A glutamate set between two leucines sits on a helix of the target, thiamine-phosphate synthase from Bacillaceae, in a patch that mixes acidic and nonpolar side chains. The binder is a minibinder of 70 residues.

Target sequence: MVFNRESLAVYFILGSQNVKDKDPLFILEEALKGGISCFQFREKGFSAKSGSEKYDLARQMQKLCHQYRVPFFVNDDLELAINLNADGIHVGQDDIPVNQIREIAPETMKIGLSTTSVEEAIEAARLGVDYIGVGPIFPTMTKSDAKAPISLSGIQKIRNAVSDIPIVAIGGIELTDVVSVRKAGADGVAVISAISLADEPQLAAQAFVNLSANQ

Starting binder sequence: QEYRYAANSSGNANASAWLFNLVAELGGDVDADDEAARKAFWAGFREASKSWPDLTYYERLARYIELRKQ

Computed backbone of the complex, before any changes:
Amino acid sequence: MVFNRESLAVYFILGSQNVKDKDPLFILEEALKGGISCFQFREKGFSAKSGSEKYDLARQMQKLCHQYRVPFFVNDDLELAINLNADGIHVGQDDIPVNQIREIAPETMKIGLSTTSVEEAIEAARLGVDYIGVGPIFPTMTKSDAKAPISLSGIQKIRNAVSDIPIVAIGGIELTDVVSVRKAGADGVAVISAISLADEPQLAAQAFVNLSANQ
Amino acid sequence: QEYRYAANSSGNANASAWLFNLVAELGGDVDADDEAARKAFWAGFREASKSWPDLTYYERLARYIELRKQ
């Protein structure tokens, strides 16, 4: 599956814990029909599936993404990423180190790393990751472990410090924020609830895509 | 399969335990305490894997372990 800077345009993140009483596969397919450019499977938190249930959900989501030619990333779980032959893995600062991933993962597996500061972004660039997540940009309750927001100026400082690395902005981003986030230096936006909890997830995804195309 | 995901929830040493178990199941032996040997094993695996783009990770690892025995 092709992954490049343009894949960050509308980056959708979903696990079973991000939908209320709806089928997460239905929500994902609606987002895919809307034109999302990248997907991350994130099954984490109190009510998250585990074991074979987690594996089966991830495999089905990967199959859907493949049908729409969208890159499939796994959050945190290197064993799952390897077993699925995922297009990439995304990790945070407290997860398995990038150098350890690179030691054992297939060379074709892309690596994304969450960053919240200029210092972390510089280190991520030195490690040669394929992209960085930058956030949280705005206040958010979607992730229970979210750090203090860094705002648009945080994006700009990081972009200036690591000029060539692809950046996806995350945390509290709504549709009305897309243009300003991209203008600050992000190559795209990552969202969870802005699509997963929308009344019409397909139309919500399409709206993000339309704003990204009008850059 | 369940133990693999529970062990990896923190992204730390348990990912390594899963991998050593897999190598042992495939008939290999990697000394966890010999950092140089461990790094050489995985570097060899990554290099050999380039020749097998159509195999799964598990199939590549199994084949690599067999070649090391020869």

All structures here are computed, and every effect on binding is a prediction drawn from how a model rates the interface, with nothing measured. Each mutant is made from the template, meaning the best design so far, and compared with it. The first template is the starting binder, which the model cannot place on the target with confidence.

## Positions 8 and 50

What does N8H+K50N, in the binder's opening loop and helix 2, do? The mutant ranks about level with the template and is set aside. H8 forms a hydrogen bond to target E79, while N50 finds no lasting partner, so this polar contact comes with no overall gain.

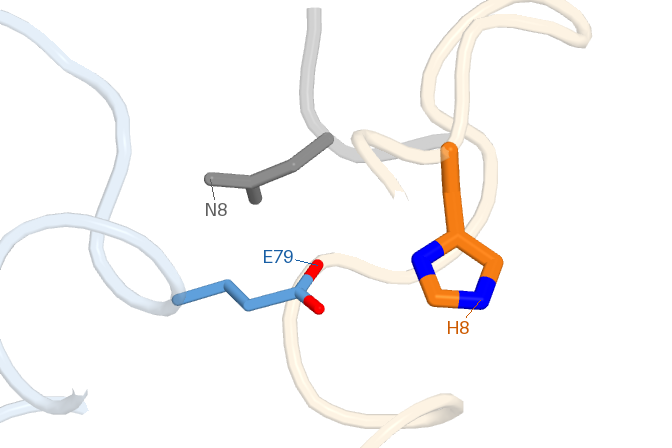
N8H near target E79, with the old binder laid onto the new pose, the old side chain gray, the new one orange and the target's residue blue. Each close-up shows one of several predicted models, with close polar atoms joined by dashes; only those that persist from model to model count as bonds in the text.

## Position 15

How does A15L, a larger nonpolar side chain in helix 1, fare? It scores below the template, so alanine stays. Neither version has a reliable position on the target, which leaves no contacts to explain the drop.

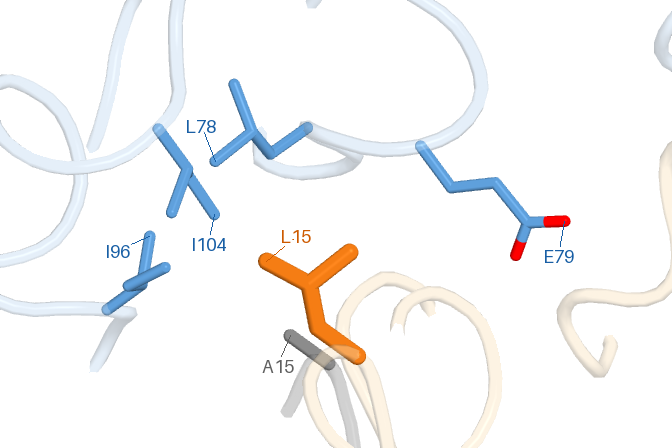
A15L with target L78, E79, I96 and I104.

## Position 46

What happens when R46Y trades a positive charge in helix 2 for an aromatic ring? The mutant is a poorer predicted binder, and arginine is retained. Placement is uncertain before and after, so the loss cannot be traced to a particular interaction.

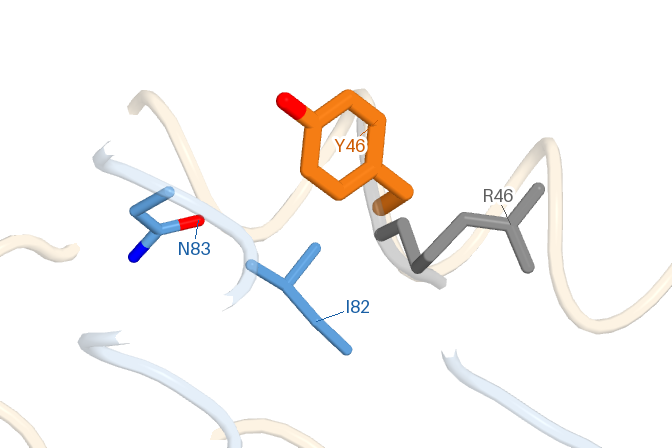
R46Y near target I82 and N83, with the old binder laid onto the new pose.

## Positions 42 and 60

Where does W42R+R60M rank? Lower than the template, which is kept. The pair adds a charge to helix 2 and removes one from helix 3, but the binder still has no dependable pose and the cause remains open.

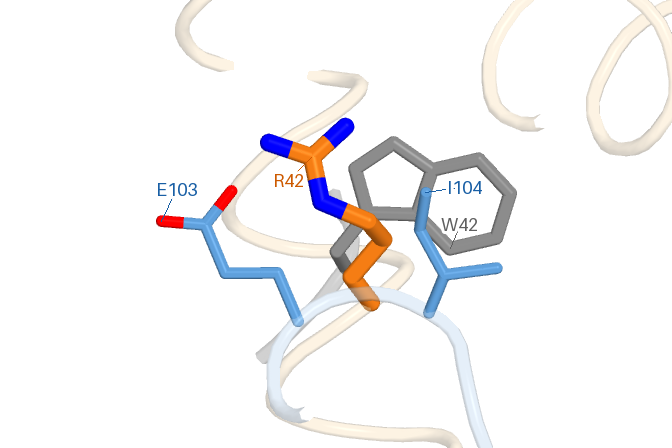
W42R with target E103 and I104.

## Position 16

What comes of S16Y in helix 1? This mutant scores above the template and replaces it. Where the serine version could not be placed, Y16 lies against target Q100 and I104 and hydrogen-bonds to E103. Tyrosine plausibly suits this target helix because its ring can cover nonpolar surface while its hydroxyl reaches a carboxylate.

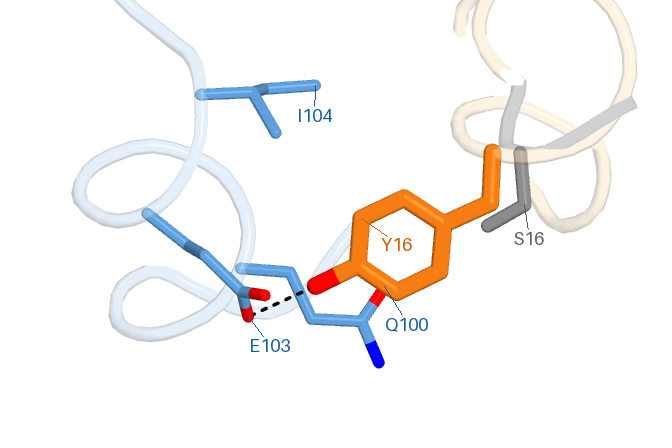
S16Y with target Q100, E103 and I104.

## Positions 3 and 16

How does Y3Q+Y16P, which replaces tyrosines in the loop and helix 1, compare? It scores about the same, and the template keeps both tyrosines. Y3 only grazes target N83, and Q3 has no regular contact. P16 gives up the packing and hydrogen bond of Y16 for a faint touch on target Q100. The pose also shifts, which may offset those losses, though the contacts do not show how.

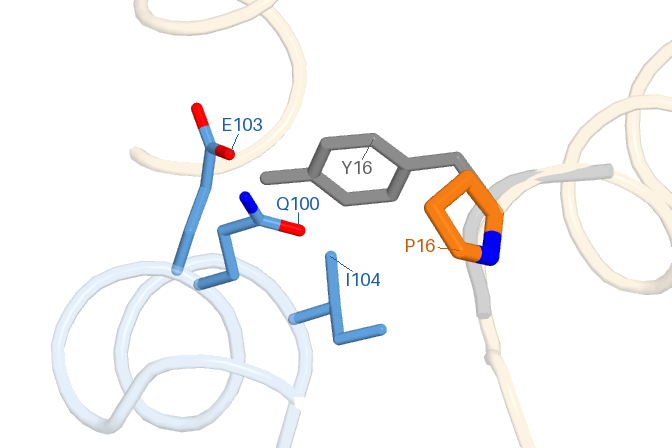
Y16P with target Q100, E103 and I104.

## Positions 7 and 50

What is the effect of A7G+K50R? The result is a better predicted binder and the new template. In helix 2, K50 only brushes target E107, whereas R50 forms a salt bridge with it, a pairing that suits arginine's broad charged group. In the loop, G7 just reaches target E79, where A7 has no stable contact. Binder N12 also gains hydrogen bonds to the backbone of target D95 and I96. Either mutation, or both, could account for the gain.

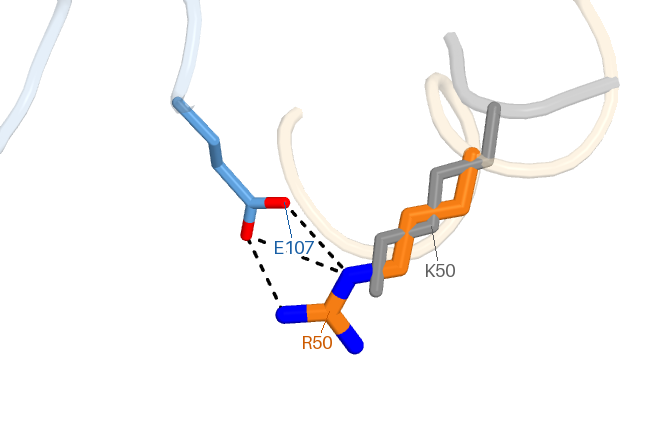
K50R with target E107.

## Position 13

Does A13K, which adds a positive charge to the loop, change the ranking? Not appreciably, and alanine stays. Neither side chain holds a contact with the target. Binder N12 loses its hydrogen bonds to the backbone of target D95 and I96, which suggests that they contribute little.

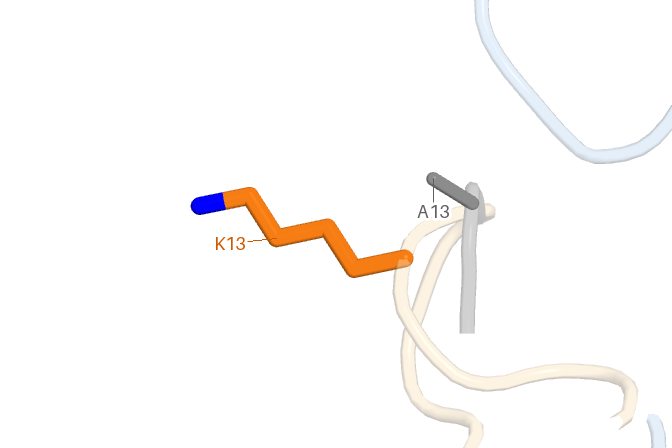
A13K, with no target residue close enough to be drawn.

## Positions 18 and 50

How does W18R+R50N turn out? It ranks lower and is dropped. W18 in helix 1 rests against target E79 and I82, while R18 keeps the E79 contact and adds a salt bridge there but leaves I82. In helix 2, N50 reduces the salt bridge with target E107 to a light touch. Binder N12 also loses its packing and hydrogen bond with target D95. The new charge pair apparently cannot repay these losses, whose separate costs are unknown.

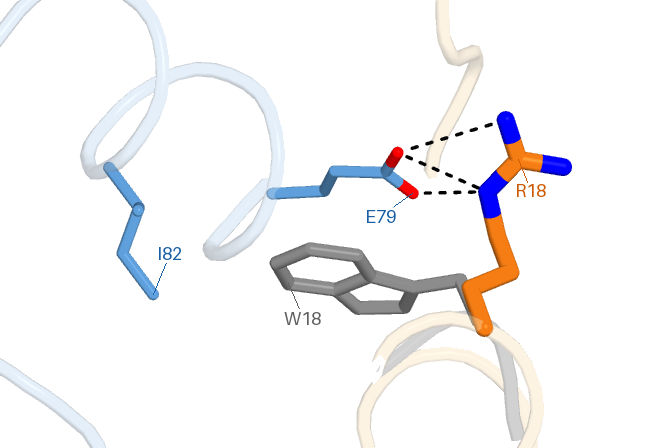
W18R with target E79 and I82.

## Positions 5 and 19

What follows from Y5L+L19F, which takes a ring from the loop and adds one to helix 1? The mutant scores far below the template and is discarded. Y5 nestles among target G51, Y55, D77, E79 and L80 and hydrogen-bonds to D77, while L19 meets target I104. After the mutations, the binder can no longer be placed reliably. Leucine lacks the reach and hydroxyl of tyrosine, and phenylalanine may crowd I104, so either could be responsible.

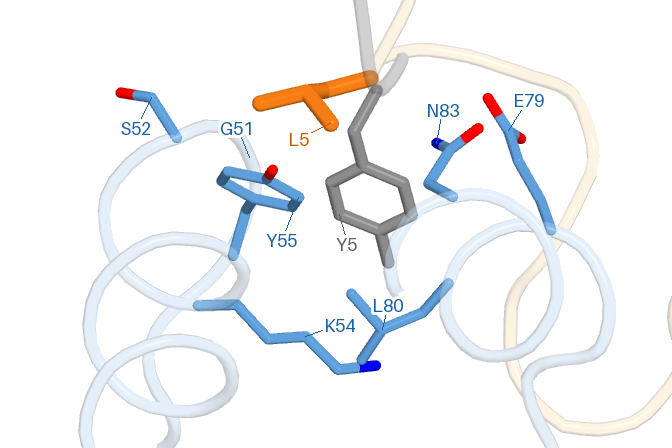
Y5L with nearby target residues, including G51, Y55, E79 and L80.

## Position 42

Where does W42L, a smaller nonpolar residue in helix 2, land? It ranks higher and becomes the template. W42 contacts target E103 and I104, and L42 only E103. Elsewhere, the backbone of binder G7 gains a hydrogen bond to target E79, while binder N12 loses its packing on target D95 and its bonds to the D95 and I96 backbone. Less bulk may let the binder settle differently against E79, since the local contacts alone do not explain the gain.

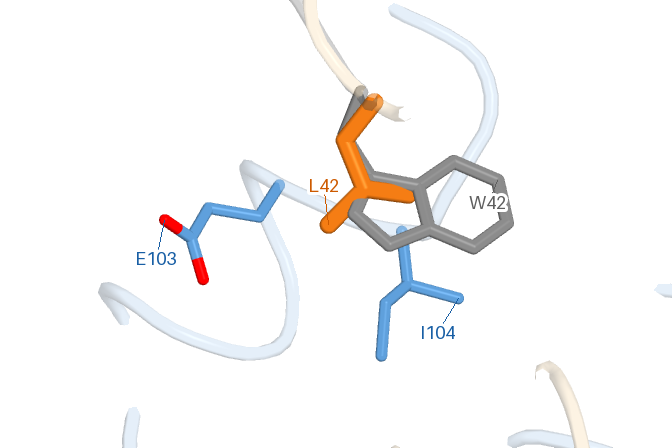
W42L with target E103 and I104.

## Positions 12 and 39

What does N12L+K39R bring? A poorer predicted binder, so neither mutation is kept. In the loop, N12 skims target D95 and I96, and L12 skims only I96. In helix 2, the slight contact of K39 with target E103 disappears with arginine. Such marginal contacts offer little explanation for the decline.

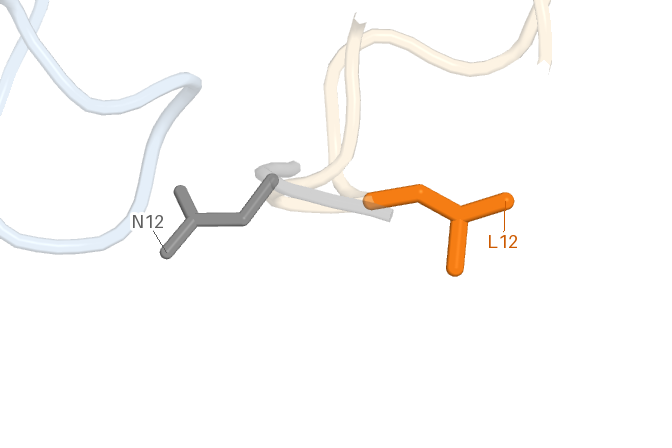
N12L, with the old binder laid onto the new pose and no target residue near enough to be drawn.

## Positions 46 and 58

How does R46S+Y58L, with smaller side chains in helices 2 and 3, score? Below the template, which stands. R46 lies against target E107, and S46 hydrogen-bonds to it instead. Neither Y58 nor L58 engages the target consistently. A long, positive side chain may suit the acidic surroundings better than serine does, but an effect from position 58 cannot be excluded.

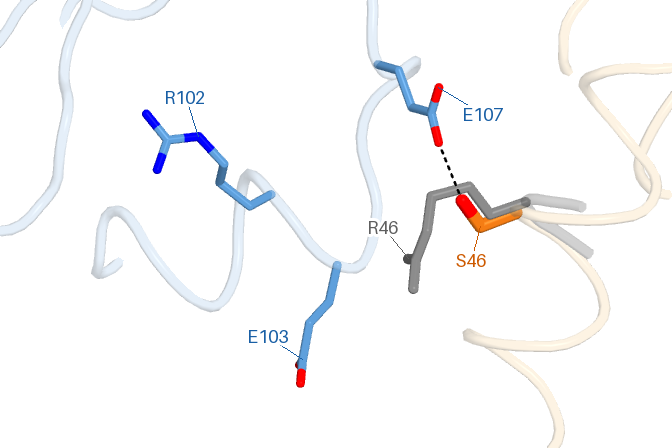
R46S with target R102, E103 and E107.

## Position 18

What happens when W18Y exchanges one aromatic residue for another in helix 1? The mutant ranks far lower, and tryptophan stays. W18 spans target E79 and I82, whereas Y18 covers only E79. Binder N12 regains packing against target D95, evidently without making up the difference. Arginine at position 18 also loses I82, so the likely advantage of tryptophan is a ring system wide enough to reach that nonpolar side chain.

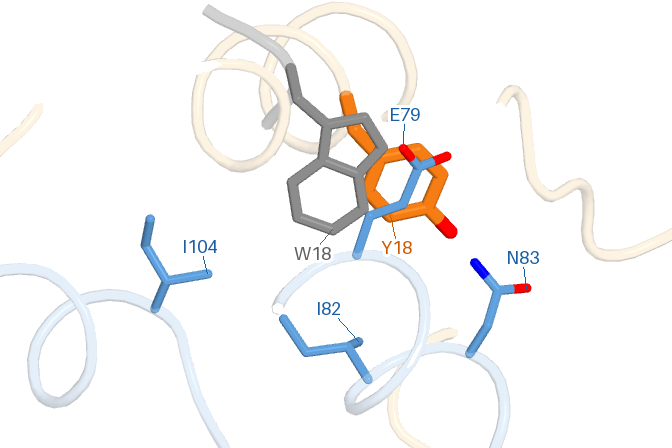
W18Y with target E79, I82, N83 and I104.

## Positions 7 and 57

How does G7H+Y57E fare? It is a far poorer predicted binder and goes no further. In the template, the loop backbone at G7 hydrogen-bonds to target E79, and Y57 in helix 3 sits against target I82 and P106 while bonding to the backbone of I104. The mutant has no trustworthy pose. Histidine may disturb the loop, and glutamate puts a negative charge by a nonpolar patch on an already acidic site, but their effects cannot be separated.

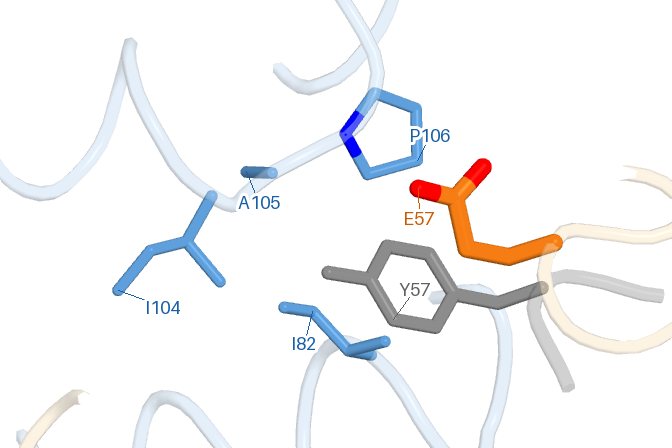
Y57E with target I82, I104, A105 and P106.

## Positions 6 and 13

What do the loop mutations A6S+A13K do together? The mutant scores above the template, and both are carried forward. S6 keeps the backbone hydrogen bond that A6 makes to target E79 and adds one through its hydroxyl. K13 now leans on target D94, where A13 has no steady partner. A13K alone is neutral on an earlier template, which points toward serine, although the new lysine contact may also help.

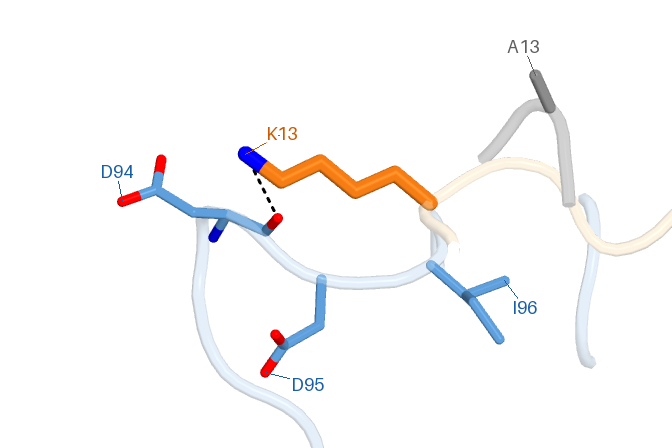
A13K near target D94, D95 and I96, with the old binder laid onto the new pose.

## Positions 7 and 58

Where does G7L+Y58P stand against the template? It ranks lower and is not adopted. L7 presses against target G51, but the backbone bond from G7 to target E79 is lost, as is the side-chain bond from binder S6. Binder W18 picks up a hydrogen bond to E79. In helix 3, Y58 by now packs against and hydrogen-bonds to target N83, and P58 does neither. Both a displaced loop and proline's tendency to disrupt helices are plausible causes.

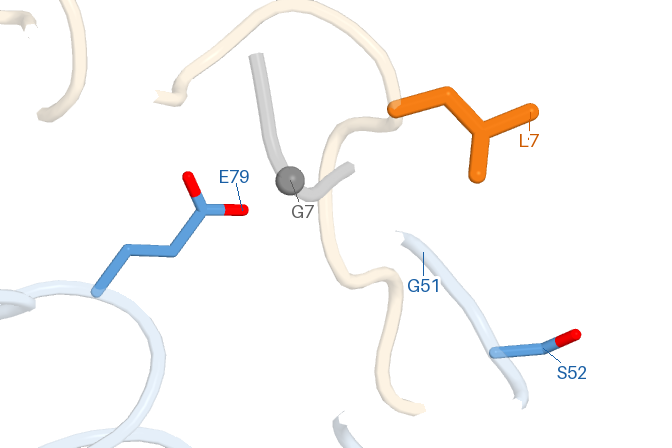
G7L with target G51, S52 and E79.

## Position 16 again

What is the result of Y16A, which trims this helix 1 side chain to a methyl group? The mutant scores below the template, so tyrosine remains. Y16 covers target Q100, E103 and I104 and hydrogen-bonds to E103, whereas A16 hardly reaches I104. Binder L42 gains contact with I104, but the backbone of binder A15 loses its bond to Q100. The tyrosine seems to support this pose, although the level result with Y3Q+Y16P suggests that a shifted pose can manage without it.

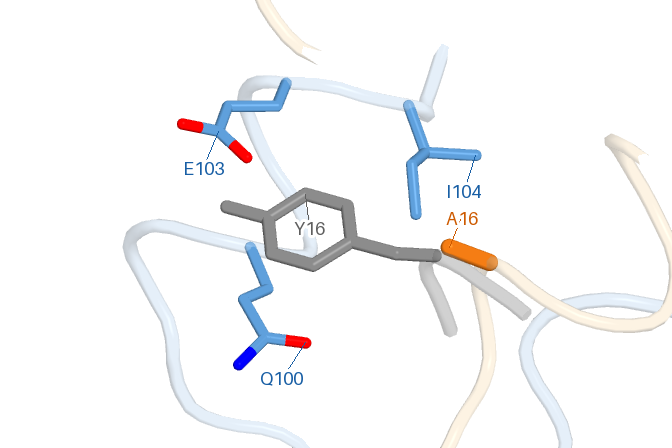
Y16A with target Q100, E103 and I104.

## What the predictions favor

The best design overall carries A6S+A7G+A13K+S16Y+W42L+K50R. It ranks far higher than the start, and its interface is predicted with confidence.

Final binder sequence: QEYRYSGNSSGNKNAYAWLFNLVAELGGDVDADDEAARKAFLAGFREASRSWPDLTYYERLARYIELRKQ

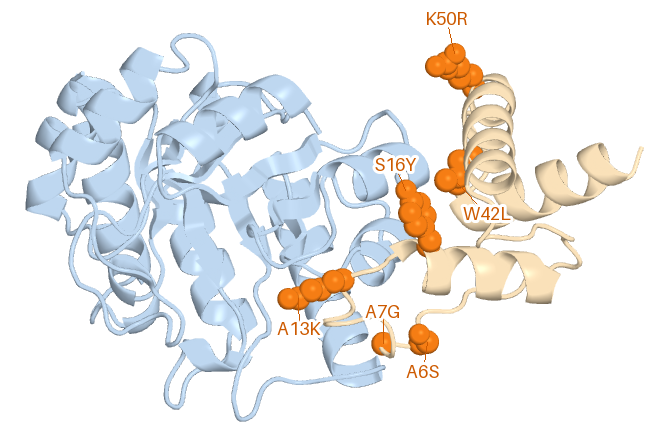
The whole final complex, with the target pale blue, the binder pale orange and the side chains that differ from the start as orange spheres.

Around target E79, the predictions favor a loop of small residues that offer hydrogen bonds, here binder S6, G7 and S9, with S10 bonding to target K54 nearby. Aromatic residues carry much of the packing. Binder Y5 sits by target Y55, D77 and L80, W18 and Y57 share target I82, and Y58 meets target N83. Single mutations give the clearest support to tryptophan at 18 and tyrosine at 16.

Along target Q100 to E107, the preferred binder combines nonpolar contact with positive charge. Its Y16 and L19 cover target I104, and leucine is favored over tryptophan at 42. Binder K39 pairs with target E103, while R46 and R50 engage target E107.

The predictions argue against replacing binder W18, even with tyrosine, and against cutting Y16 back to alanine. Less certainly, because the evidence comes from paired mutations, they also disfavor removing Y5 or Y57, putting bulk at 7 or proline at 58, and exchanging the arginines at 46 and 50 for short, neutral side chains.